The target is a bacterial four helix bundle protein.

Target sequence: MKIKSFKDLEIYQLSVVLAKVIYKLTEKLPREEKFIIRDQFIRAVTSIGANIAEGFGRDTTKEFIKFLYNSRGSLMEVEHFLNLSIELNYFKSEEIKEIENRCDVLGIKINNLIRSLKQRSITS

Starting binder: SLEEEEEDLEEFLREIKEIYKENFEFFRRQYEEFVKFAREIGNPKLKKALERSFSKFYRKFAEMMKDLSETIEKARARLAEVRRERQ

All structures and effects here were computed by comparing predicted interfaces, and none was measured.

The first step paired Leu9Val in the binder's first helix with Asp67Ser in its second, and was predicted to destabilize the complex. Leu9 had no steady partner, but Asp67 had hydrogen-bonded to the target's Tyr69 and formed salt bridges with its Arg72 and Lys118. The variant could not be placed reliably. Losing that negative charge is the likelier cause, though the edits were not separated.

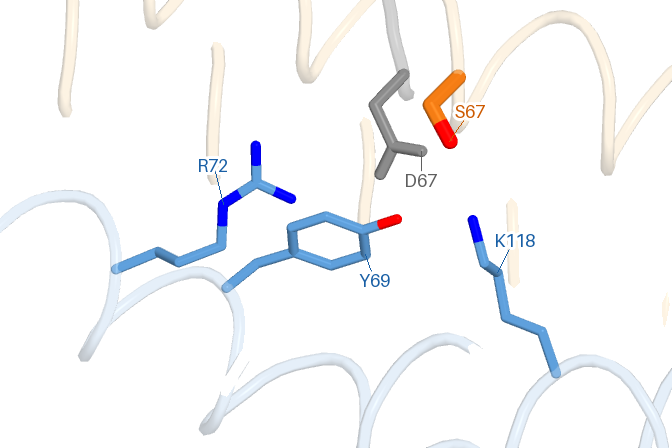
Asp67Ser overlaid on the parent's pose near the target's Tyr69, Arg72 and Lys118, with the old side chain gray, the new one orange and target residues blue. Only one of the repeated predictions is pictured each time, with dashes for its possible hydrogen bonds; the discussion ignores those that don't recur across predictions.

With Gln30Lys, in the first helix, the modelled interaction got stronger. Glutamine had only grazed the target's Glu77, whereas lysine lay against it and formed a salt bridge, which probably explains the gain. Contacts shifted elsewhere too, including a new salt bridge from the binder's Glu11 to the target's Lys62. This became the parent sequence.

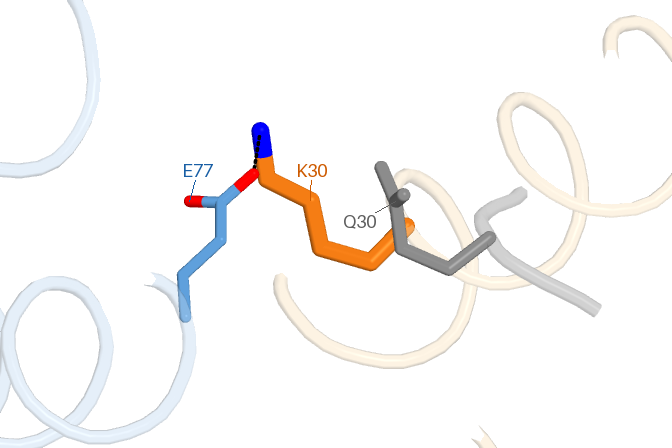
Gln30Lys beside the target's Glu77.

Leu9Pro and Glu22Asp, both in the first helix, together came out behind in the prediction. In this parent, Leu9 rested on the target's Ile122, a contact that proline lost. Position 22 stayed at the fringe of the target's Lys66 with either acid. Proline's tendency to disrupt helices may have added to the cost.

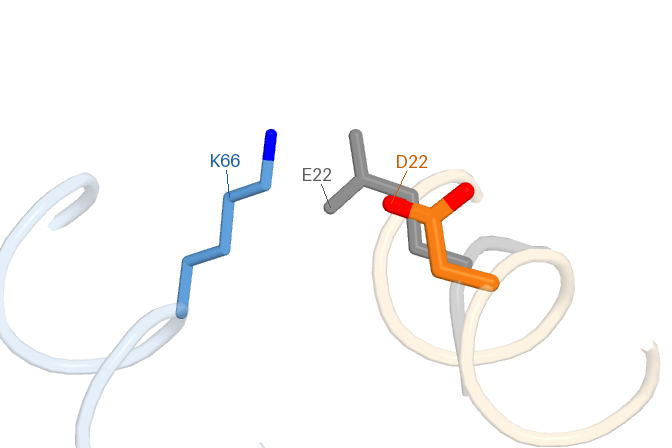
Glu22Asp near the target's Lys66.

Asn23Pro was predicted to diminish binding sharply. Asn23 had only brushed the target's Tyr69, yet the variant had no dependable binding arrangement. Proline cannot donate a backbone hydrogen bond, so here in the middle of the first helix it probably distorted the binder itself.

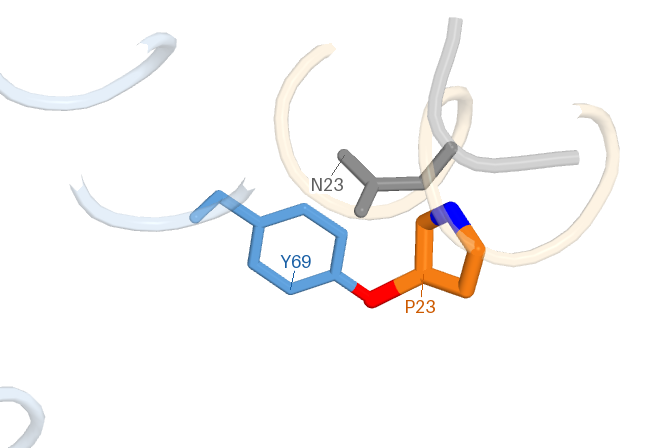
Asn23Pro near the target's Tyr69.

The modelled interface deteriorated badly with Met64Tyr, in the second helix. Methionine had nestled among the target's Tyr69, Arg72 and Met76, while the tyrosine variant found no convincing fit. A flexible chain can follow such a surface, and a rigid ring may have been too bulky.

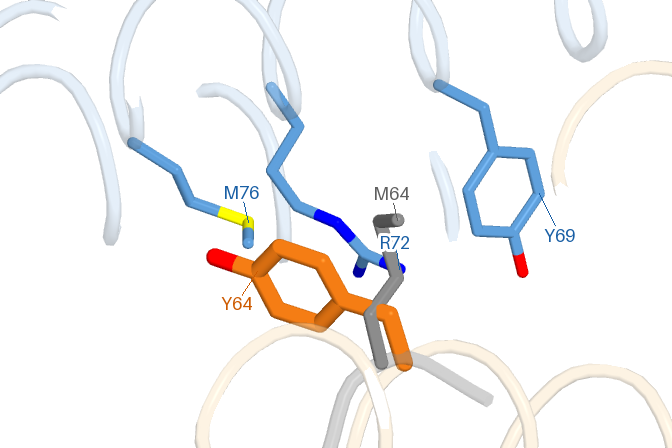
Met64Tyr among the target's Tyr69, Arg72 and Met76.

Next came Phe54His and Ala75Gly in the second helix, and the modelled interaction got weaker. Histidine, like phenylalanine, only skimmed the target's His80, and glycine lost alanine's faint touch on the target's Ile122. Such small contact changes explain little. A more polar ring and a helix-loosening glycine may instead have unsettled the binder's fold.

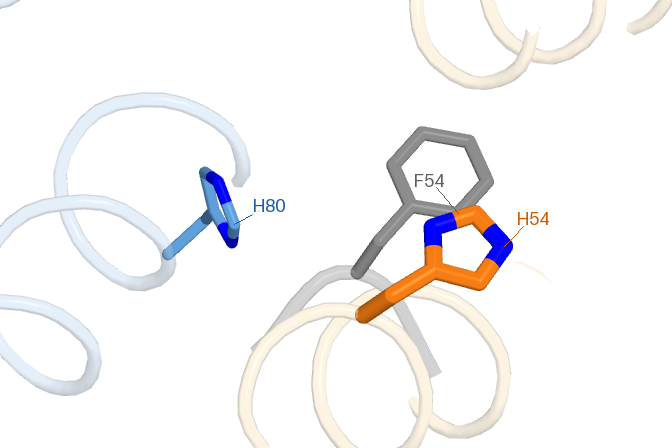
Phe54His beside the target's His80.

Ala49Leu with Lys56Asn, also in the second helix, was predicted to destabilize the complex. Leucine leaned on the target's Glu87 as alanine had, and position 56 remained in marginal contact with the target's Asn83. The contacts did not account for the decline.

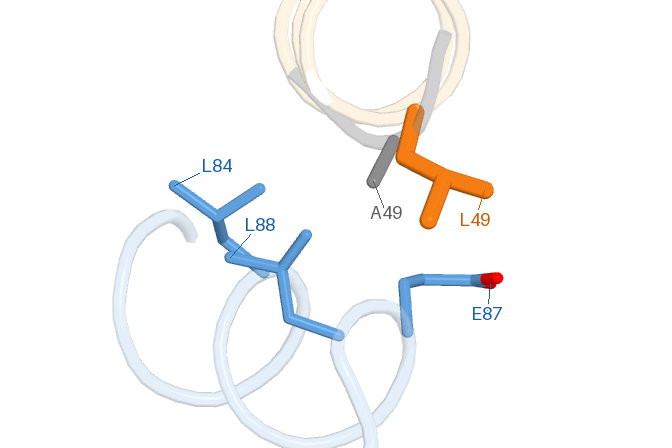
Ala49Leu near the target's Leu84, Glu87 and Leu88.

Met64Trp and Arg78Trp put large rings on the second helix and came out far behind in the prediction. Met64 had fitted against the target's Tyr69, Arg72 and Met76, and Arg78 against its Ile122. No reliable complex emerged. Since tyrosine alone had fared similarly at position 64, crowding there could have been enough.

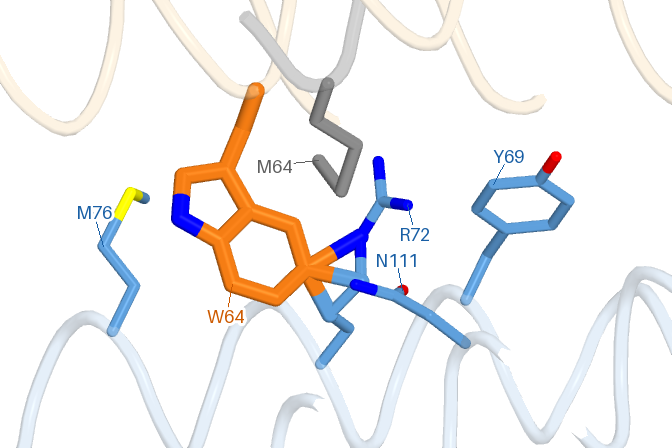
Met64Trp among the target's Tyr69, Arg72, Met76 and Asn111.

Arg52Ser combined with Asp67Thr was predicted to diminish binding greatly. Both edits removed a charge from the second helix: Arg52 had paired with the target's Glu87, and Asp67 with its Arg72 and Lys118. The variant's position was uncertain, but short, neutral side chains could not have replaced those salt bridges. Either loss may have mattered.

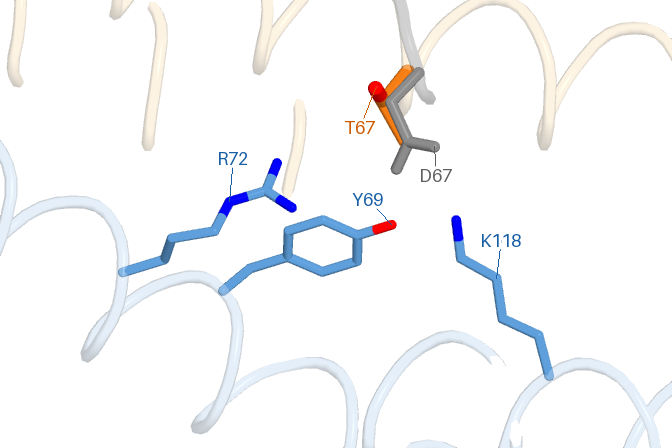
Asp67Thr near the target's Tyr69, Arg72 and Lys118.

With Thr71Glu and Lys74Glu, further along that helix, the modelled interface deteriorated severely. Thr71 had sat against the target's Lys118 and hydrogen-bonded to it, while Lys74 lay at the edge of the target's Ile122. An acid beside a lysine might look attractive, but no trustworthy arrangement resulted. Glutamate may have been too long for threonine's place, or the added negative charges may have repelled the binder's own Asp67.

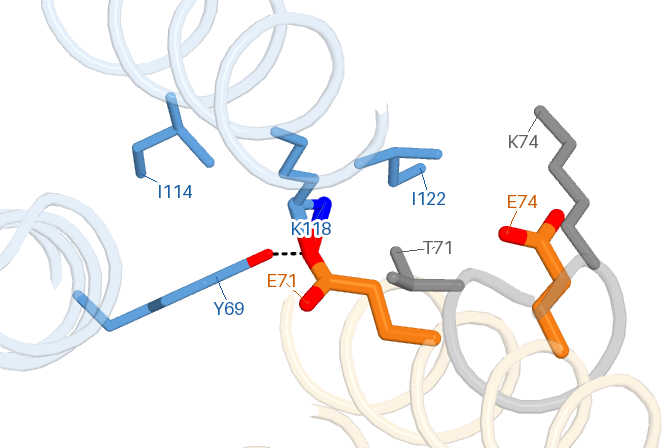
Thr71Glu and Lys74Glu near the target's Tyr69, Ile114, Lys118 and Ile122.

Phe26Trp in the first helix and Arg52Lys in the second were together predicted to boost binding. Phenylalanine had covered the target's Gly73, and tryptophan extended over its Met76 and Glu77 as well. Glycine has no side chain, which plausibly left room for the broader ring. Lys52 kept the salt bridge to the target's Glu87 and also lay snugly against it. Either edit could have contributed, and both entered the parent sequence.

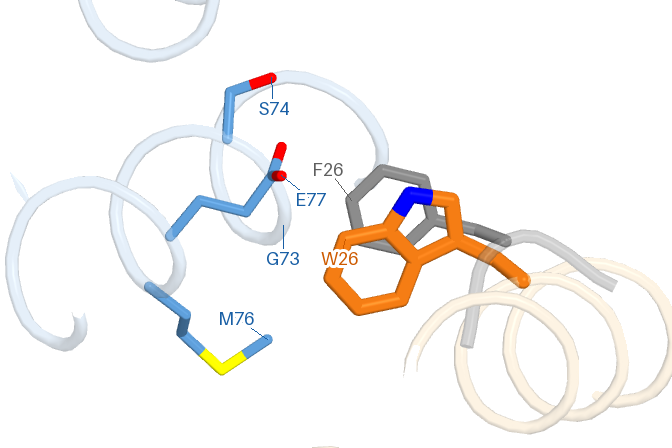
Phe26Trp over the target's Gly73, Ser74, Met76 and Glu77.

Phe37Leu, in the first helix, left the modelled interaction essentially unchanged. Leucine lost phenylalanine's glancing contact with the target's Ile36, suggesting that this contact contributed little. The parent sequence kept Phe37.

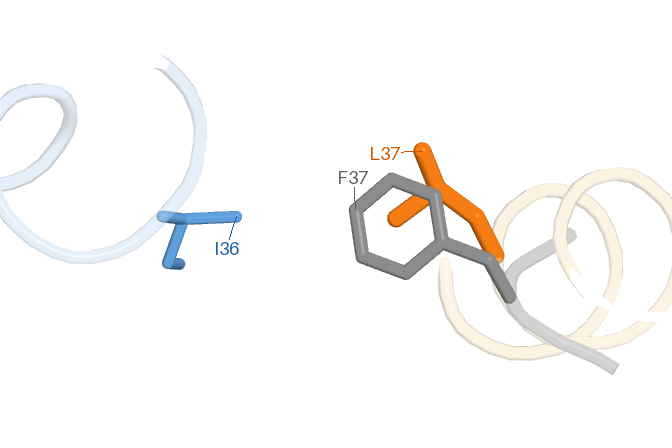
Phe37Leu near the target's Ile36.

Phe12Ile and Ala49Thr were predicted to destabilize the complex greatly. Phe12, in the first helix, had rested on the target's Ser121 and Ile122, and Ala49, in the second, on its Glu87 and Leu88. The variant could not be positioned with confidence. Both replacements branch close to the backbone, which suits helices less well and may have spoiled these fits.

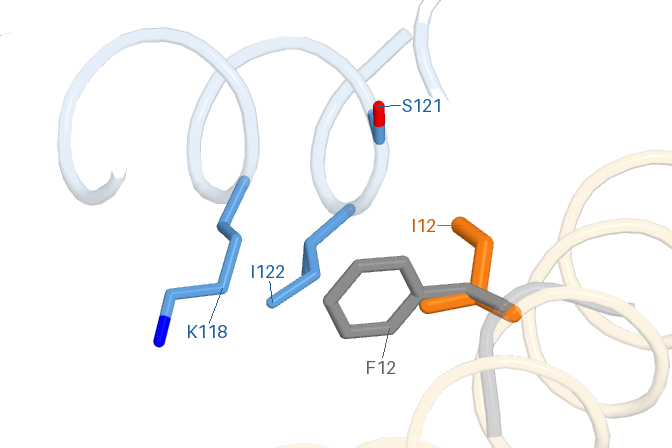
Phe12Ile near the target's Lys118, Ser121 and Ile122.

The modelled interface improved with Ser53Ala, in the second helix. Serine had hydrogen-bonded to the target's His80 and to the backbone of its His80 and Leu84. Alanine gave up those bonds but stayed against the target's Asn83 and Leu84. Nearby, the binder's Phe61 replaced its Met64 in contact with the target's Met76. Alanine favors helices and is cheaper to bury than a hydroxyl, which may have outweighed the lost bonds. The edit joined the parent sequence.

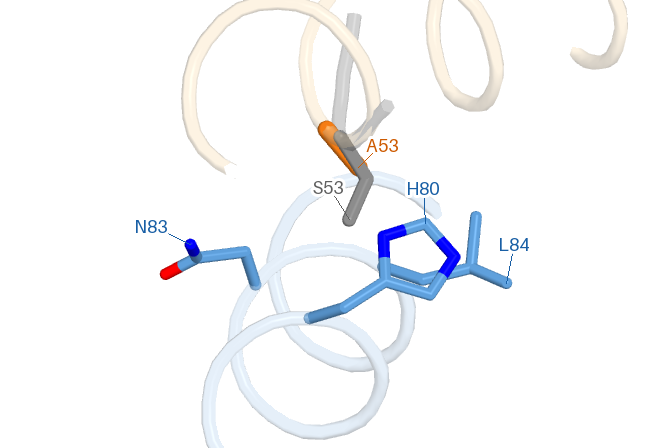
Ser53Ala beside the target's His80, Asn83 and Leu84.

Glu5Phe, near the start of the first helix, came out far behind in the prediction. Glu5 had no steady target partner and the variant had no reliable placement, so the contacts offered no explanation.

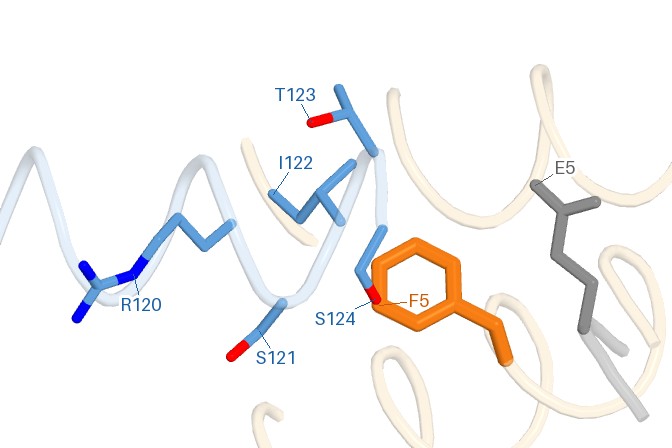
Glu5Phe overlaid on the parent's pose near the target's Arg120, Ser121, Ile122, Thr123 and Ser124.

The modelled interaction got much weaker with Phe12Leu and Phe57Ile, one in each helix. Leu12 still met the target's Ser121 and Ile122 but traded its Lys118 for Lys62. Phe57 had spanned the target's Met76, Glu77 and His80, whereas isoleucine reached Glu79 and His80. A new salt bridge from the binder's Lys60 to the target's Asp104 did not compensate. The flat rings probably filled these surfaces better, though their separate contributions were unknown.

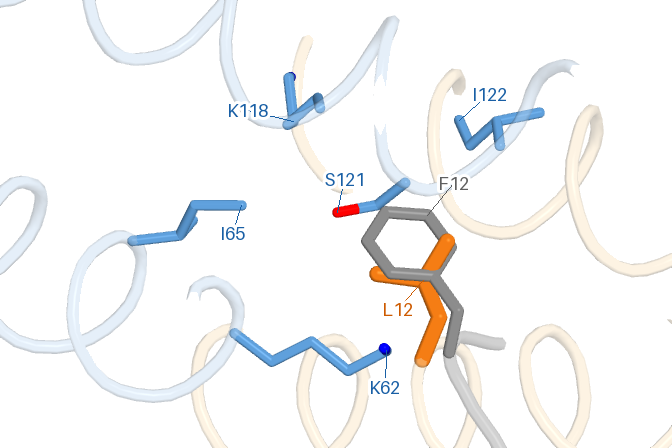
Phe12Leu near the target's Lys62, Ile65, Lys118, Ser121 and Ile122.

Lys74Arg, in the second helix, came out about level in the prediction. Arginine made fuller contact with the target's Ile122, but the binder's Leu50 slipped off the target's Leu84, perhaps offsetting any gain. The parent sequence kept Lys74.

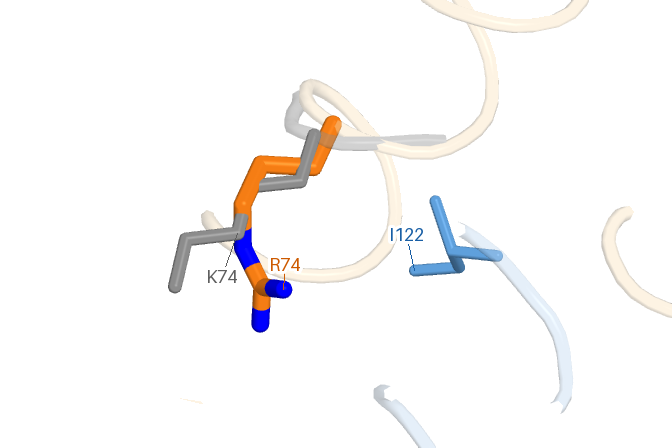
Lys74Arg beside the target's Ile122.

Ala53Lys and Arg78Lys, both in the second helix, were predicted to diminish binding substantially. Lys53 gained a salt bridge with the target's Glu87 but lost alanine's contact with its Leu84. Lys78 stayed on the target's Ile122, as arginine had. A long, charged chain probably fitted poorly where alanine had sat, although the edit at position 78 could have shared the blame.

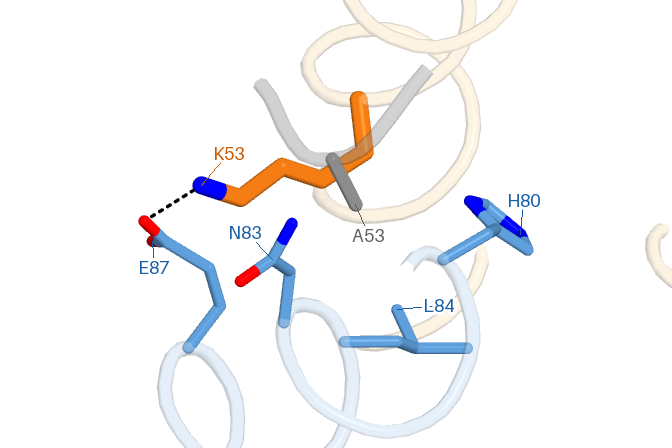
Ala53Lys among the target's His80, Asn83, Leu84 and Glu87.

Glu5Phe returned alongside Leu46Arg, and the pair was predicted to stabilize the complex. Arg46, early in the second helix, kept leucine's contact with the target's Leu88 and added a salt bridge to its Glu33. Phe5 now lay against the target's Ile122, Thr123 and Ser124. Because Glu5Phe alone had fared so poorly in the same parent, arginine seems to have made the difference, perhaps by securing an arrangement that Phe5 could use. Leu46Arg was never tried alone. Both edits were kept.

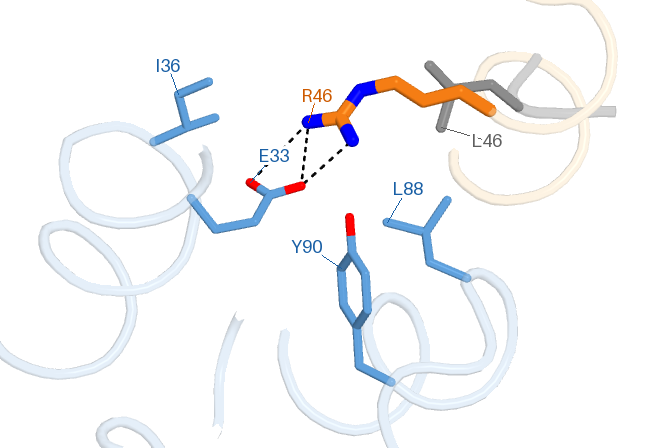
Leu46Arg near the target's Glu33, Ile36, Leu88 and Tyr90.

That design was the best overall and came out far ahead of the start in the prediction, carrying Glu5Phe, Phe26Trp, Gln30Lys, Leu46Arg, Arg52Lys and Ser53Ala.

Final binder: SLEEFEEDLEEFLREIKEIYKENFEWFRRKYEEFVKFAREIGNPKRKKALEKAFSKFYRKFAEMMKDLSETIEKARARLAEVRRERQ

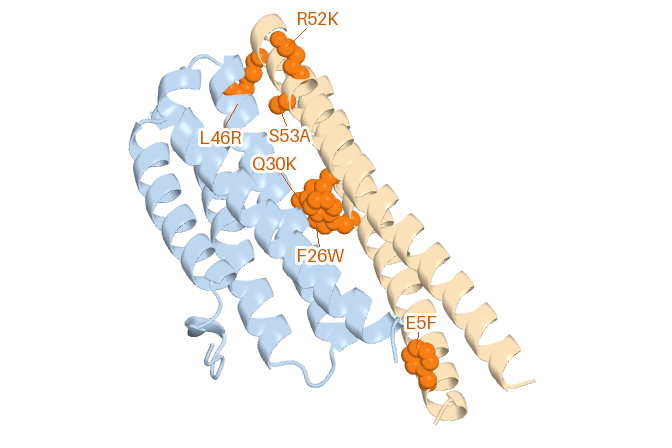
The whole final complex, with the target pale blue, the binder pale orange and side chains that differ from the start shown as orange spheres.

For this target, the predictions favor a nonpolar center with well-placed charges around it. On the binder, that means tryptophan at 26 over the target's Gly73, phenylalanine at 57 against its Met76 and His80, and flexible methionine at 64 beside its Tyr69 and Arg72. Phenylalanine at 12 suits the target's Ser121 and Ile122, while small alanines at 49 and 53 suit the stretch from its Asn83 to Leu88.

The predictions also favor positive binder residues at 30, 46 and 52, facing the target's Glu77, Glu33 and Glu87 respectively, with Asp67 and Thr71 retained opposite the target's Arg72 and Lys118. They disfavor prolines within helices, rings at binder position 64, and phenylalanine at 5 without Arg46. Several of these preferences rest on paired edits and are less certain, but across the run, a new salt bridge appeared to help only where the side chain also fitted.